# Fitting a minibinder to a helical patch on a Longimicrobium protein

A patch of leucines and valines bordered by arginine and asparagine poses a double problem. A binder must cover the nonpolar surface closely, while leaving nearby polar groups either exposed to water or paired with hydrogen-bonding partners. Here the patch belongs to a putative transcriptional regulator from Longimicrobium, and the binder has 80 residues.

The target sequence, possibly one domain of the protein, is: MNAMTARALRAGRVRDVMQMQMVTVVPEMTVRELAQTLLDSGIRSAPVLDPAGKVLGLATQADVTRMAFGADRALVLVEGDDSRSDEDERTAARADVLRVRDVMGPVGDTVGSDEPLAEVVRRFLRGRVNQLLVVDHGMLLGIVTPVDVLGQVL

The starting binder is: MIDVTIDLERLGLELDEDFDSRAFVLDGARYFLTREGDRLRVRVNPPPPDAPREEPSEPELLPPPQVIAAVTEAIIEAQR

This is the structural model for those sequences.
């Protein structure tokens, strides 16, 4: 591959292929609403945004699961011989009180809209991720997947 | 036709036991993936410039996203 051909392949940028329509959530959302949103949308994670569109974190199905089985689980078990039905009721009650901001994690690895597509592909493979959020200056712009990139490199 | 080979073990990719071969269409290009032991052979026919674009395959027929990423990397490297 000579330098001219390599330059032609590098002409594509993340912004040229990214998808801009995404499911996002807000930090004030309850954990119950988060769980419902993930289920209804068929997704395992959603970016958490402030009103300006800045990325505050990532809310995941694992966060919802951790709320159900996290540190407070041991305290509930110590309260006696409660049945699983009682523990389910306590978990359900916490889901109405806890907010996304209380359970979310960091957004993790992102890519910029100006990054070359070849770099994004390496990020999918080395990070073992099937998608990457596109973020410039803290602002969520879109999402990119391997299918998005494949069509551009031919 | 682009014809490249992916080392599945090097990339840590696991395919379903019945993944023997797969053909699919994206953006008018037809892809043929054939498993050869620990390697995946990828052949791509780009769309003919004068023919109507072939309809894309349904998403369910596509290989897993990590395989698509590996195919993409291999094509980029072959064109360097």
């Amino acid at each position: 591959m000579n330098a001219m051909t390599a330059r032609a392949l590098r002409a594509g940028r993340v912004r040229d292929v990214m998808q801009m329509q995404m499911v996002t959530v807000v930090p004030e959302m309850t954990v119950r609403e988060l769980a419902q949103t993930l289920l209804d949308s068929g997704i395992r994670s959603a970016p958490v945004l402030d009103p300006a569109g800045k990325v505050l974190g990532l809310a995941t199905q694992a966060d919802v699961t951790r709320m159900a089985f996290g540190a407070d689980r041991a305290l509930v078990l110590v309260e006696g011989d409660d049945s699983r039905s009682d523990e389910d009721e306590r978990t359900a009650a916490r889901a109405d009180v806890l907010r996304v901001r209380d359970v979310m994690g960091p957004v993790g690895d992102t890519v910029g809209s100006d990054e070359p597509l070849a770099e994004v592909v390496r990020r999918f493979l080395r990070g073992r991720v099937n998608q990457l959020l596109v973020v410039d200056h803290g602002m969520l712009l879109g999402i990119v997947t391997p299918v998005d990139v494949l069509g551009q490199v031919l | 036709m682009i014809d490249v080979t992916i080392d599945l073990e090097r990339l840590g990719l696991e395919l379903d036991e019945d993944f023997d071969s797969r053909a699919f269409v994206l953006d008018g290009a037809r892809y043929f993936l054939t498993r050869e032991g620990d390697r995946l052979r990828v052949r791509v026919n780009p769309p003919p410039p004068d023919a109507p674009r072939e309809e894309p395959s349904e998403p369910e027929l596509l290989p897993p996203p990590q395989v698509i990423a590996a195919v993409t990397e291999a094509i980029i490297e072959a064109q360097r």

Nothing here is measured, since all structures and effects on binding are computed predictions.

Target helices supply A118, V121, F124, L125, P146, V147, V149, L150 and V153, while R128, V129, N130 and L154 lie in loops. The binder lays its helix across this surface, with further contacts from its strands. Each round makes substitutions in the parent sequence, the best binder so far, and they are carried forward only if the variant outranks it.

## Round 1

Three helix residues change: Q to P at position 66, I to T at position 68 and T to V at position 72. Q66 hydrogen-bonds to target N130 and the backbone of F124 and V129. I68 contacts target P146, V147 and L150, and T72 meets target V121, V149, L150 and V153.

The combination is predicted to destabilize the complex severely, and no reliable pose emerges. Proline may distort the local backbone, while T68 offers less nonpolar surface.

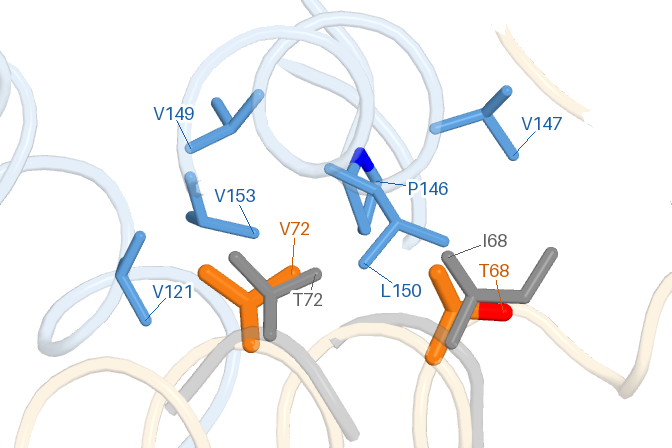
T to V at position 72 and I to T at position 68 near target V121, P146 and L150, with old side chains gray, new ones orange and target residues blue. Throughout, dashed lines are the polar contacts of just the one model drawn; only those that persist from model to model count as bonds in the text.

## Round 2

The substitutions are G to W at position 12, I to L at position 68 and T to I at position 72. Loop residue G12 grazes target R128, while I68 and T72 both rest on target L150.

Predicted affinity decreases sharply, leaving the binder's placement uncertain. Added bulk at positions 12 and 72, or different branching at 68, could spoil the fit.

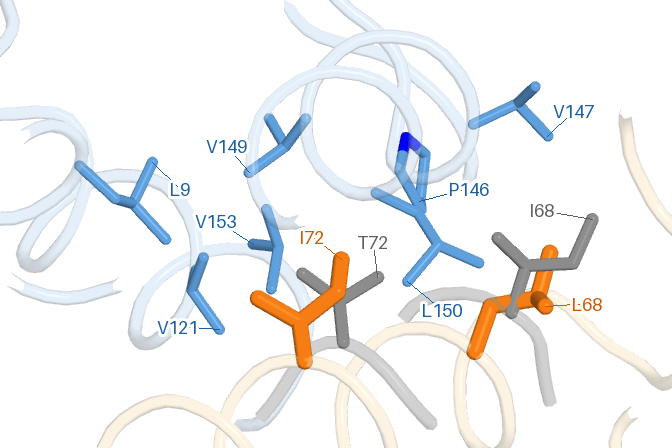
T to I at position 72 and I to L at position 68, with target V121, V147 and L150.

## Round 3

This round combines A to K at position 29, E to L at position 73 and Q to E at position 79. Strand residue A29 brushes target L154. On the helix, E73 lies against target L125, and Q79 skims target T5, L9 and V153.

The result is computed to be unfavorable, with no dependable structure. New charges beside nonpolar target residues may contribute.

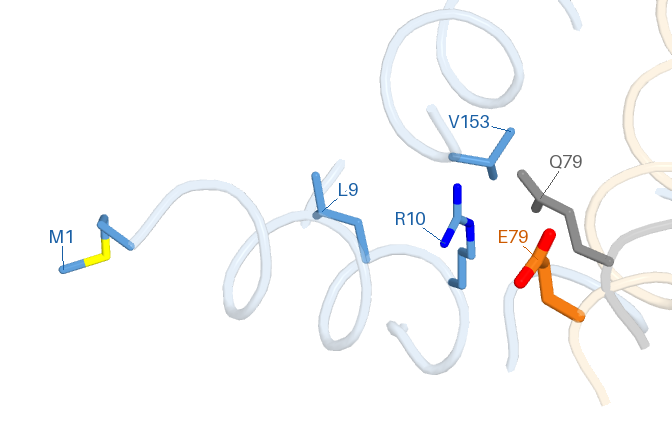
Q to E at position 79, with target L9, R10 and V153.

## Round 4

Next come L to R at position 26, L to F at position 62 and I to V at position 68. Strand residue L26 and helix residue I68 both contact target V147, which loop residue L62 only just reaches.

The modelled interface deteriorates greatly and its geometry becomes unclear. Arginine would be costly to bury here, and valine may underfill the space I68 occupies.

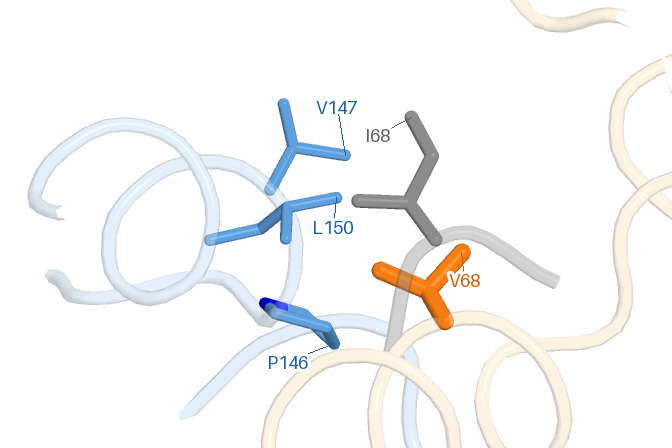
I to V at position 68, with target P146, V147 and L150.

## Round 5

The helix receives V to T at position 71 and I to K at position 76. V71 lightly touches target L150, and I76 sits against target A118 and V153.

The pair is predicted to diminish binding strongly, and no credible pose results. Both substitutions bring polar groups toward nonpolar surface, which probably cannot repay their lost hydration.

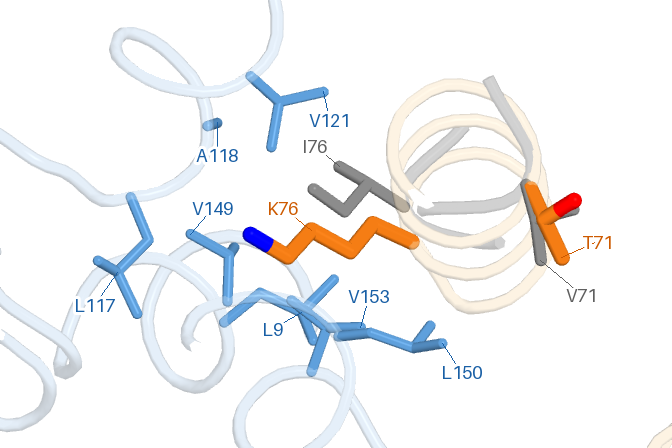
I to K at position 76 and V to T at position 71, overlaid on the parent pose near target A118, L150 and V153.

## Round 6

Here T to G at position 72 accompanies E to R at position 73. T72 nestles among the target's valines and L150, while E73 leans on target L125.

Predicted affinity decreases, and the new contacts cannot be assigned. Glycine may leave a gap and loosen the helix, and arginine may be repelled by target R122.

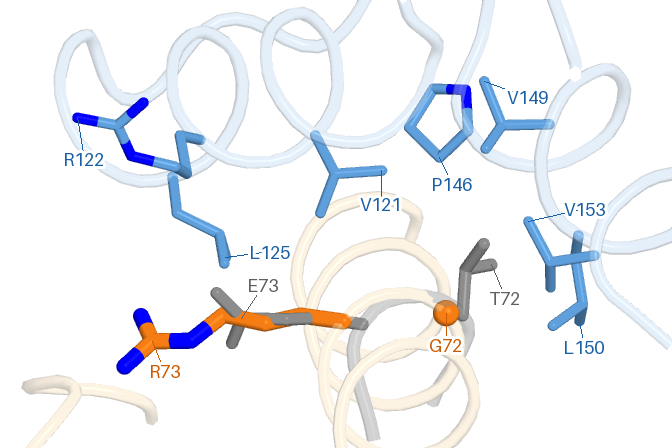
T to G at position 72 and E to R at position 73, with target V121, R122, L125 and V149.

## Round 7

The variant carries L to M at position 26, L to S at position 62 and A to G at position 70. L26 contacts target V147, as L62 does marginally, and helix residue A70 grazes target L125.

These changes are computed to be highly unfavorable. No trustworthy pose shows why, although greater side-chain and backbone flexibility could make binding costlier.

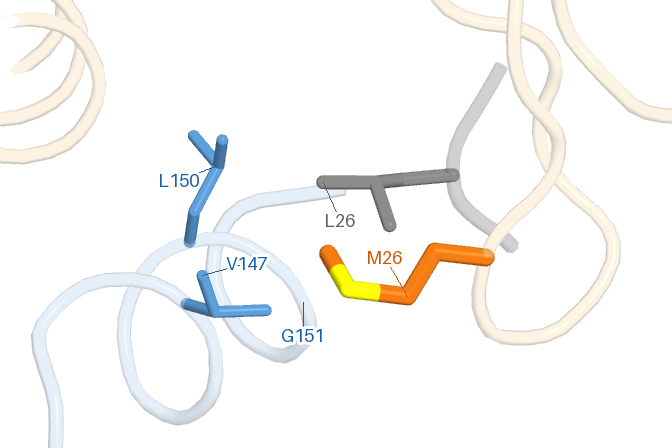
L to M at position 26, with target V147, L150 and G151.

## Round 8

A single substitution, Y to L at position 31, alters a third-strand residue that rests against target L150 and L154.

It is predicted to stabilize the complex, and the variant becomes the parent sequence. L31 keeps both contacts. In addition, binder F24 now meets target L150, and binder L26 reaches target G151 and L154. Replacing the bulky phenol with a smaller aliphatic group probably lets the neighboring strand settle closer to the target.

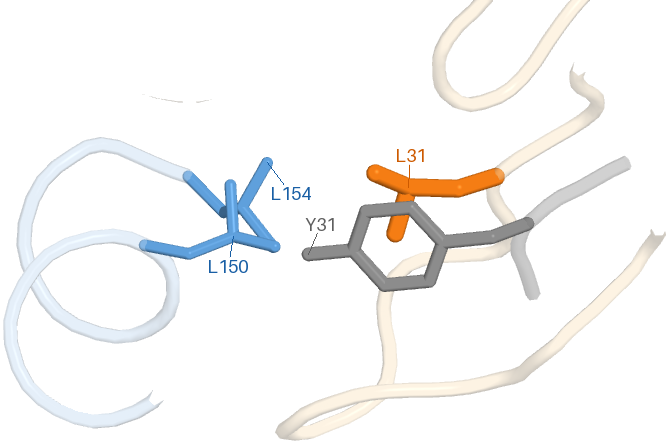
Y to L at position 31, with target L150 and L154.

## Round 9

The substitutions are L to A at position 11, F to Y at position 24 and L to N at position 31. Loop residue L11 makes a backbone hydrogen bond to target R128. F24 and L31 cover target L150, and L31 also touches target L154.

A large decrease in predicted affinity follows, without a settled pose. The new hydroxyl and amide probably suit these target leucines poorly.

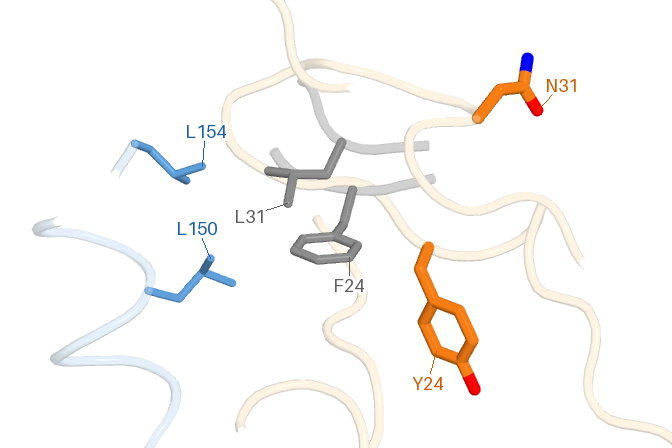
L to N at position 31 and F to Y at position 24, superimposed on the parent pose beside target L150 and L154.

## Round 10

This round pairs L to A at position 26 with V to F at position 71. L26 spans target V147, L150, G151 and L154, whereas V71 only brushes target L150.

The modelled interface deteriorates markedly, and the binder cannot be placed reliably. Alanine likely gives up a broad contact, while phenylalanine may crowd its neighbors.

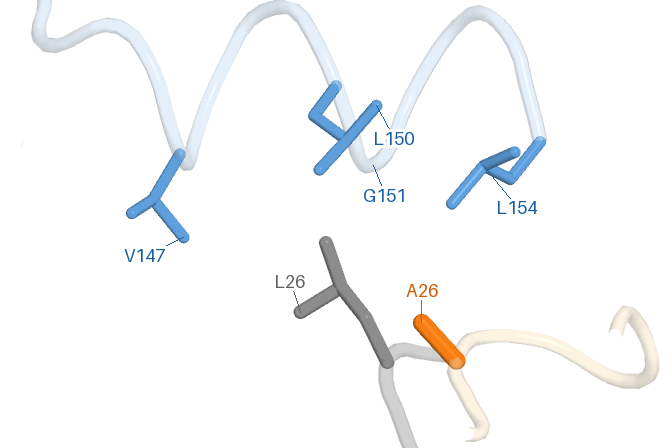
L to A at position 26, with target V147, L150, G151 and L154.

## Round 11

F to Y at position 24 returns, now with E to M at position 73. In the parent sequence, F24 touches target L150, and E73 lies along target V121 and L125.

Together they are predicted to destabilize the complex greatly, leaving its structure unresolved. Both variants containing Y24 fare badly, consistent with a cost for burying its hydroxyl, but neither isolates it.

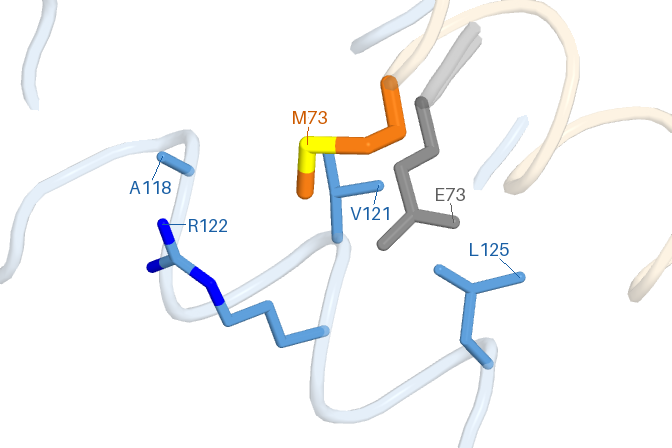
E to M at position 73, with target V121, R122 and L125.

## Round 12

The only change is E to F at position 73, where glutamate contacts target V121 and L125.

This substitution is predicted to diminish binding. F73 touches the same two residues, so the contacts do not explain the loss. Glutamate may offer both methylene groups for packing and a charge that complements nearby target R122.

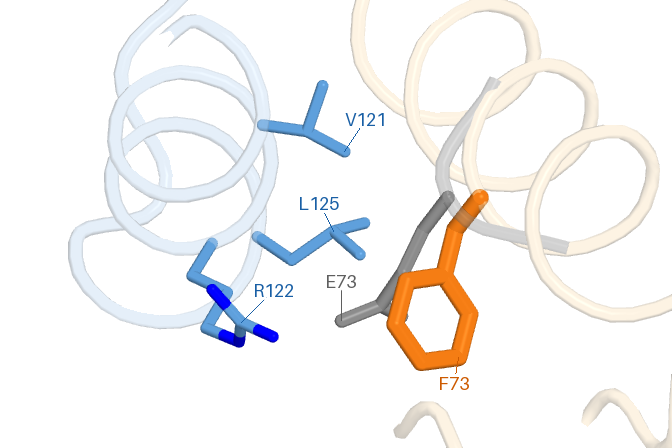
E to F at position 73, with target V121, R122 and L125.

## Round 13

Three substitutions come together: F to Q at position 24, P to V at position 65 and A to G at position 69. F24 meets target L150. On the helix, P65 touches target N130, and A69 fits against target F124, L125 and P146.

The set is computed to be strongly unfavorable and yields no convincing pose. Losing the ring at 24 and the methyl at 69 may leave nonpolar surface uncovered.

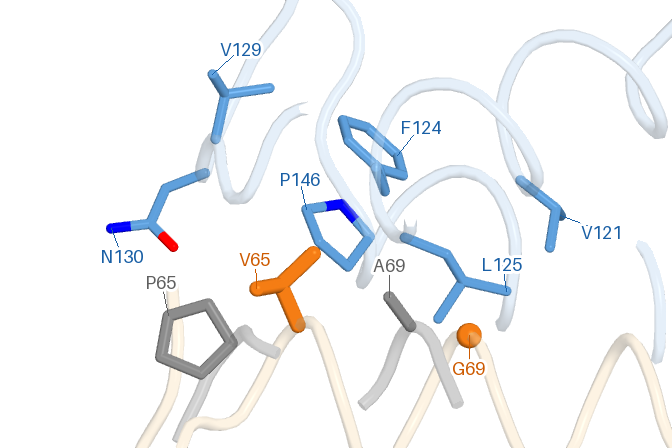
P to V at position 65 and A to G at position 69, with target F124, L125, N130 and P146.

## Round 14

The helix takes E to K at position 73 and Q to L at position 79. E73 adjoins target V121 and L125, and Q79 hydrogen-bonds to the backbone of target V153.

Predicted affinity decreases steeply, with the binding geometry in doubt. Leucine's side chain cannot form that hydrogen bond, and lysine reverses a charge near target R122. Either could matter.

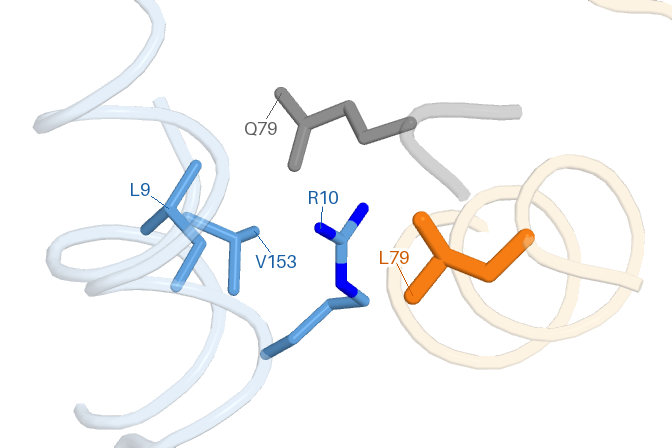
Q to L at position 79, overlaid on the parent pose near target L9, R10 and V153.

## Round 15

Here L to F at position 13 joins Q to D at position 66. Loop residue L13 skims target R128. Q66 lies against that arginine and hydrogen-bonds to target N130 and the backbone of F124 and V129.

The modelled interface deteriorates. F13 gains a contact with target L125, but D66 merely grazes that leucine and loses glutamine's interactions. Binder A29 also leaves target L154. Aspartate is shorter and charged, so it may pack poorly against the target loop.

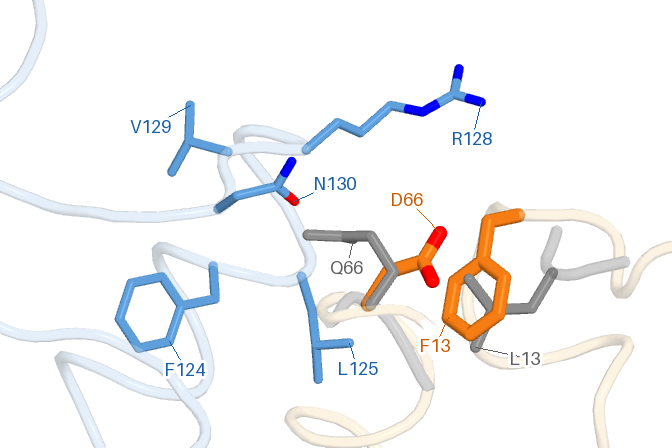
Q to D at position 66 and L to F at position 13, with target F124, L125, R128, V129 and N130.

## Round 16

The substitutions are D to G at position 27, F to L at position 32 and N to F at position 45. Loop residue D27 lightly touches target G151, while strand residues F32 and N45 have no persistent target contact.

The combination is predicted to boost binding, and all three enter the parent sequence. The contacts do not account for this, since the new residues gain none, and packing is lost between binder A29 and target L154 and between binder I75 and target V153. An effect on the binder's own fold, such as a more relaxed turn at G27, is possible.

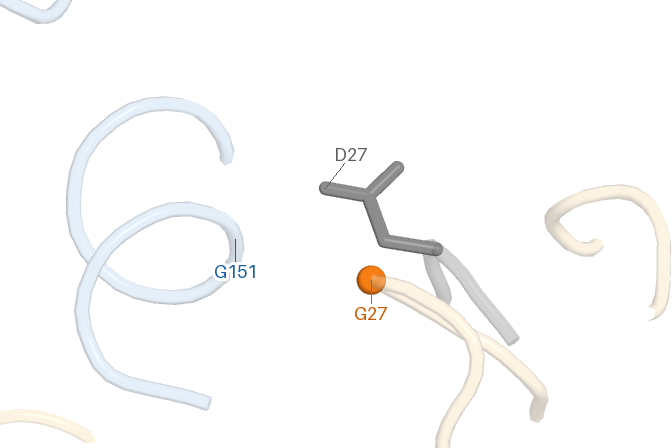
D to G at position 27, with target G151.

## Round 17

Near the binder's C terminus, the changes are E to P at position 77 and R to A at position 80. E77 makes no lasting target contact, and R80 sits near the like charge of target R122.

The pair is computed to be very unfavorable, and no reliable arrangement is found. Proline probably disrupts the helix, masking any relief from removing the charge repulsion.

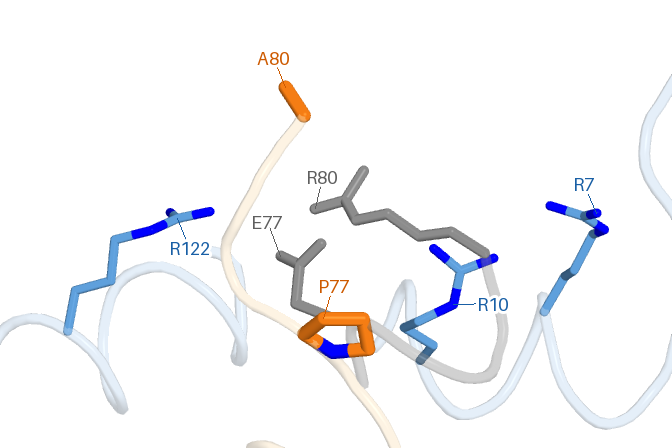
E to P at position 77 and R to A at position 80, placed on the parent pose near target R7, R10 and R122.

## Round 18

This variant has P to W at position 65 and I to Q at position 76. P65 abuts target N130, and I76 covers target A118 and V153.

It is predicted to diminish binding substantially, with contacts too uncertain to describe. As in round 5, a polar residue at 76 may be a poor match, though tryptophan could also obstruct the start of the helix.

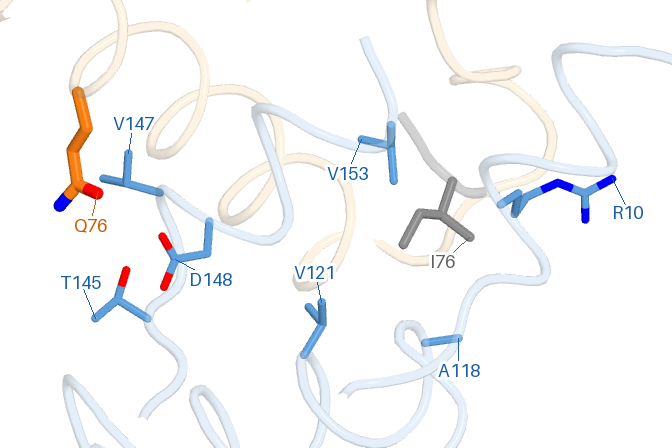
I to Q at position 76, superimposed on the parent pose near target A118, V121 and V153.

## Round 19

R to K at position 35 is combined with Q to L at position 66. Strand residue R35 has no consistent target contact. Q66 rests on target R128 and hydrogen-bonds to target F124, V129 and N130.

Predicted affinity increases, and both substitutions are kept. L66 gives up the hydrogen bonds but still lies against target R128, to which binder L11 regains a backbone hydrogen bond. Leucine may suit the aliphatic stem of arginine while costing less to dehydrate than glutamine or aspartate. A contribution from K35 cannot be excluded.

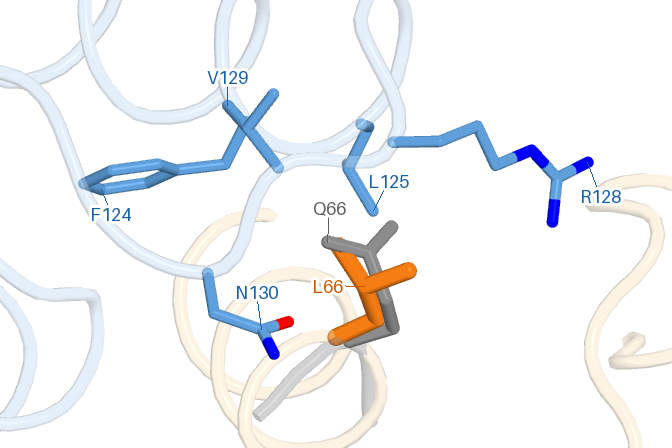
Q to L at position 66, with target F124, L125, R128, V129 and N130.

## The resulting design

The best design is the round 19 variant: MIDVTIDLERLGLELDEDFDSRAFVLGGARLLLTKEGDRLRVRVFPPPPDAPREEPSEPELLPPPLVIAAVTEAIIEAQR

It carries G27, L31, L32, K35, F45 and L66. Its interface is modelled with confidence and is computed to be far more favorable than that of the starting binder.

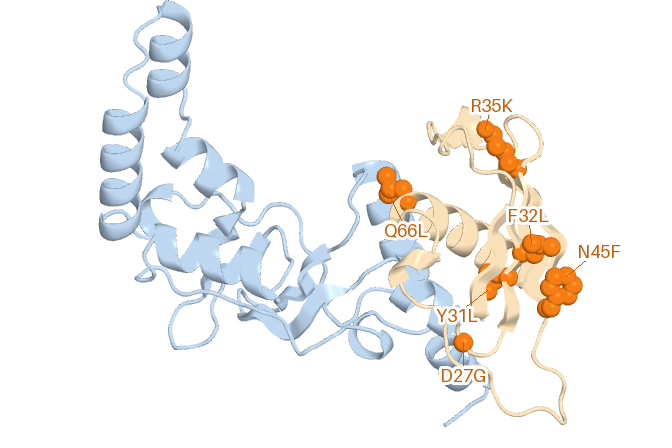
The final complex, with the target pale blue, the binder pale orange and side chains that differ from the start as orange spheres.

## What the target wants from a binder

The predictions favor a closely fitted nonpolar cover over target V147, L150 and L154, supplied by binder F24, L26, L31, V44 and L62. Leucine in place of tyrosine at position 31 is the only gain traced to a single substitution.

Along the binder helix, they favor keeping branched nonpolar I68 and I76, compact P65 and A69, and T72 among the target's valines. At the edges, E73 outranks every variant replacing it, and Q79 hydrogen-bonds to the backbone of target V153. Target R128 is met by binder L66 and by backbone hydrogen bonds from binder L11 and G12.

Most of these preferences are inferred from combined substitutions. With that limit, the predictions argue against polar or charged replacements at binder positions 24, 26, 31, 68 and 76, aspartate at 66, phenylalanine or a positive charge at 73, and new glycines or prolines within the helix.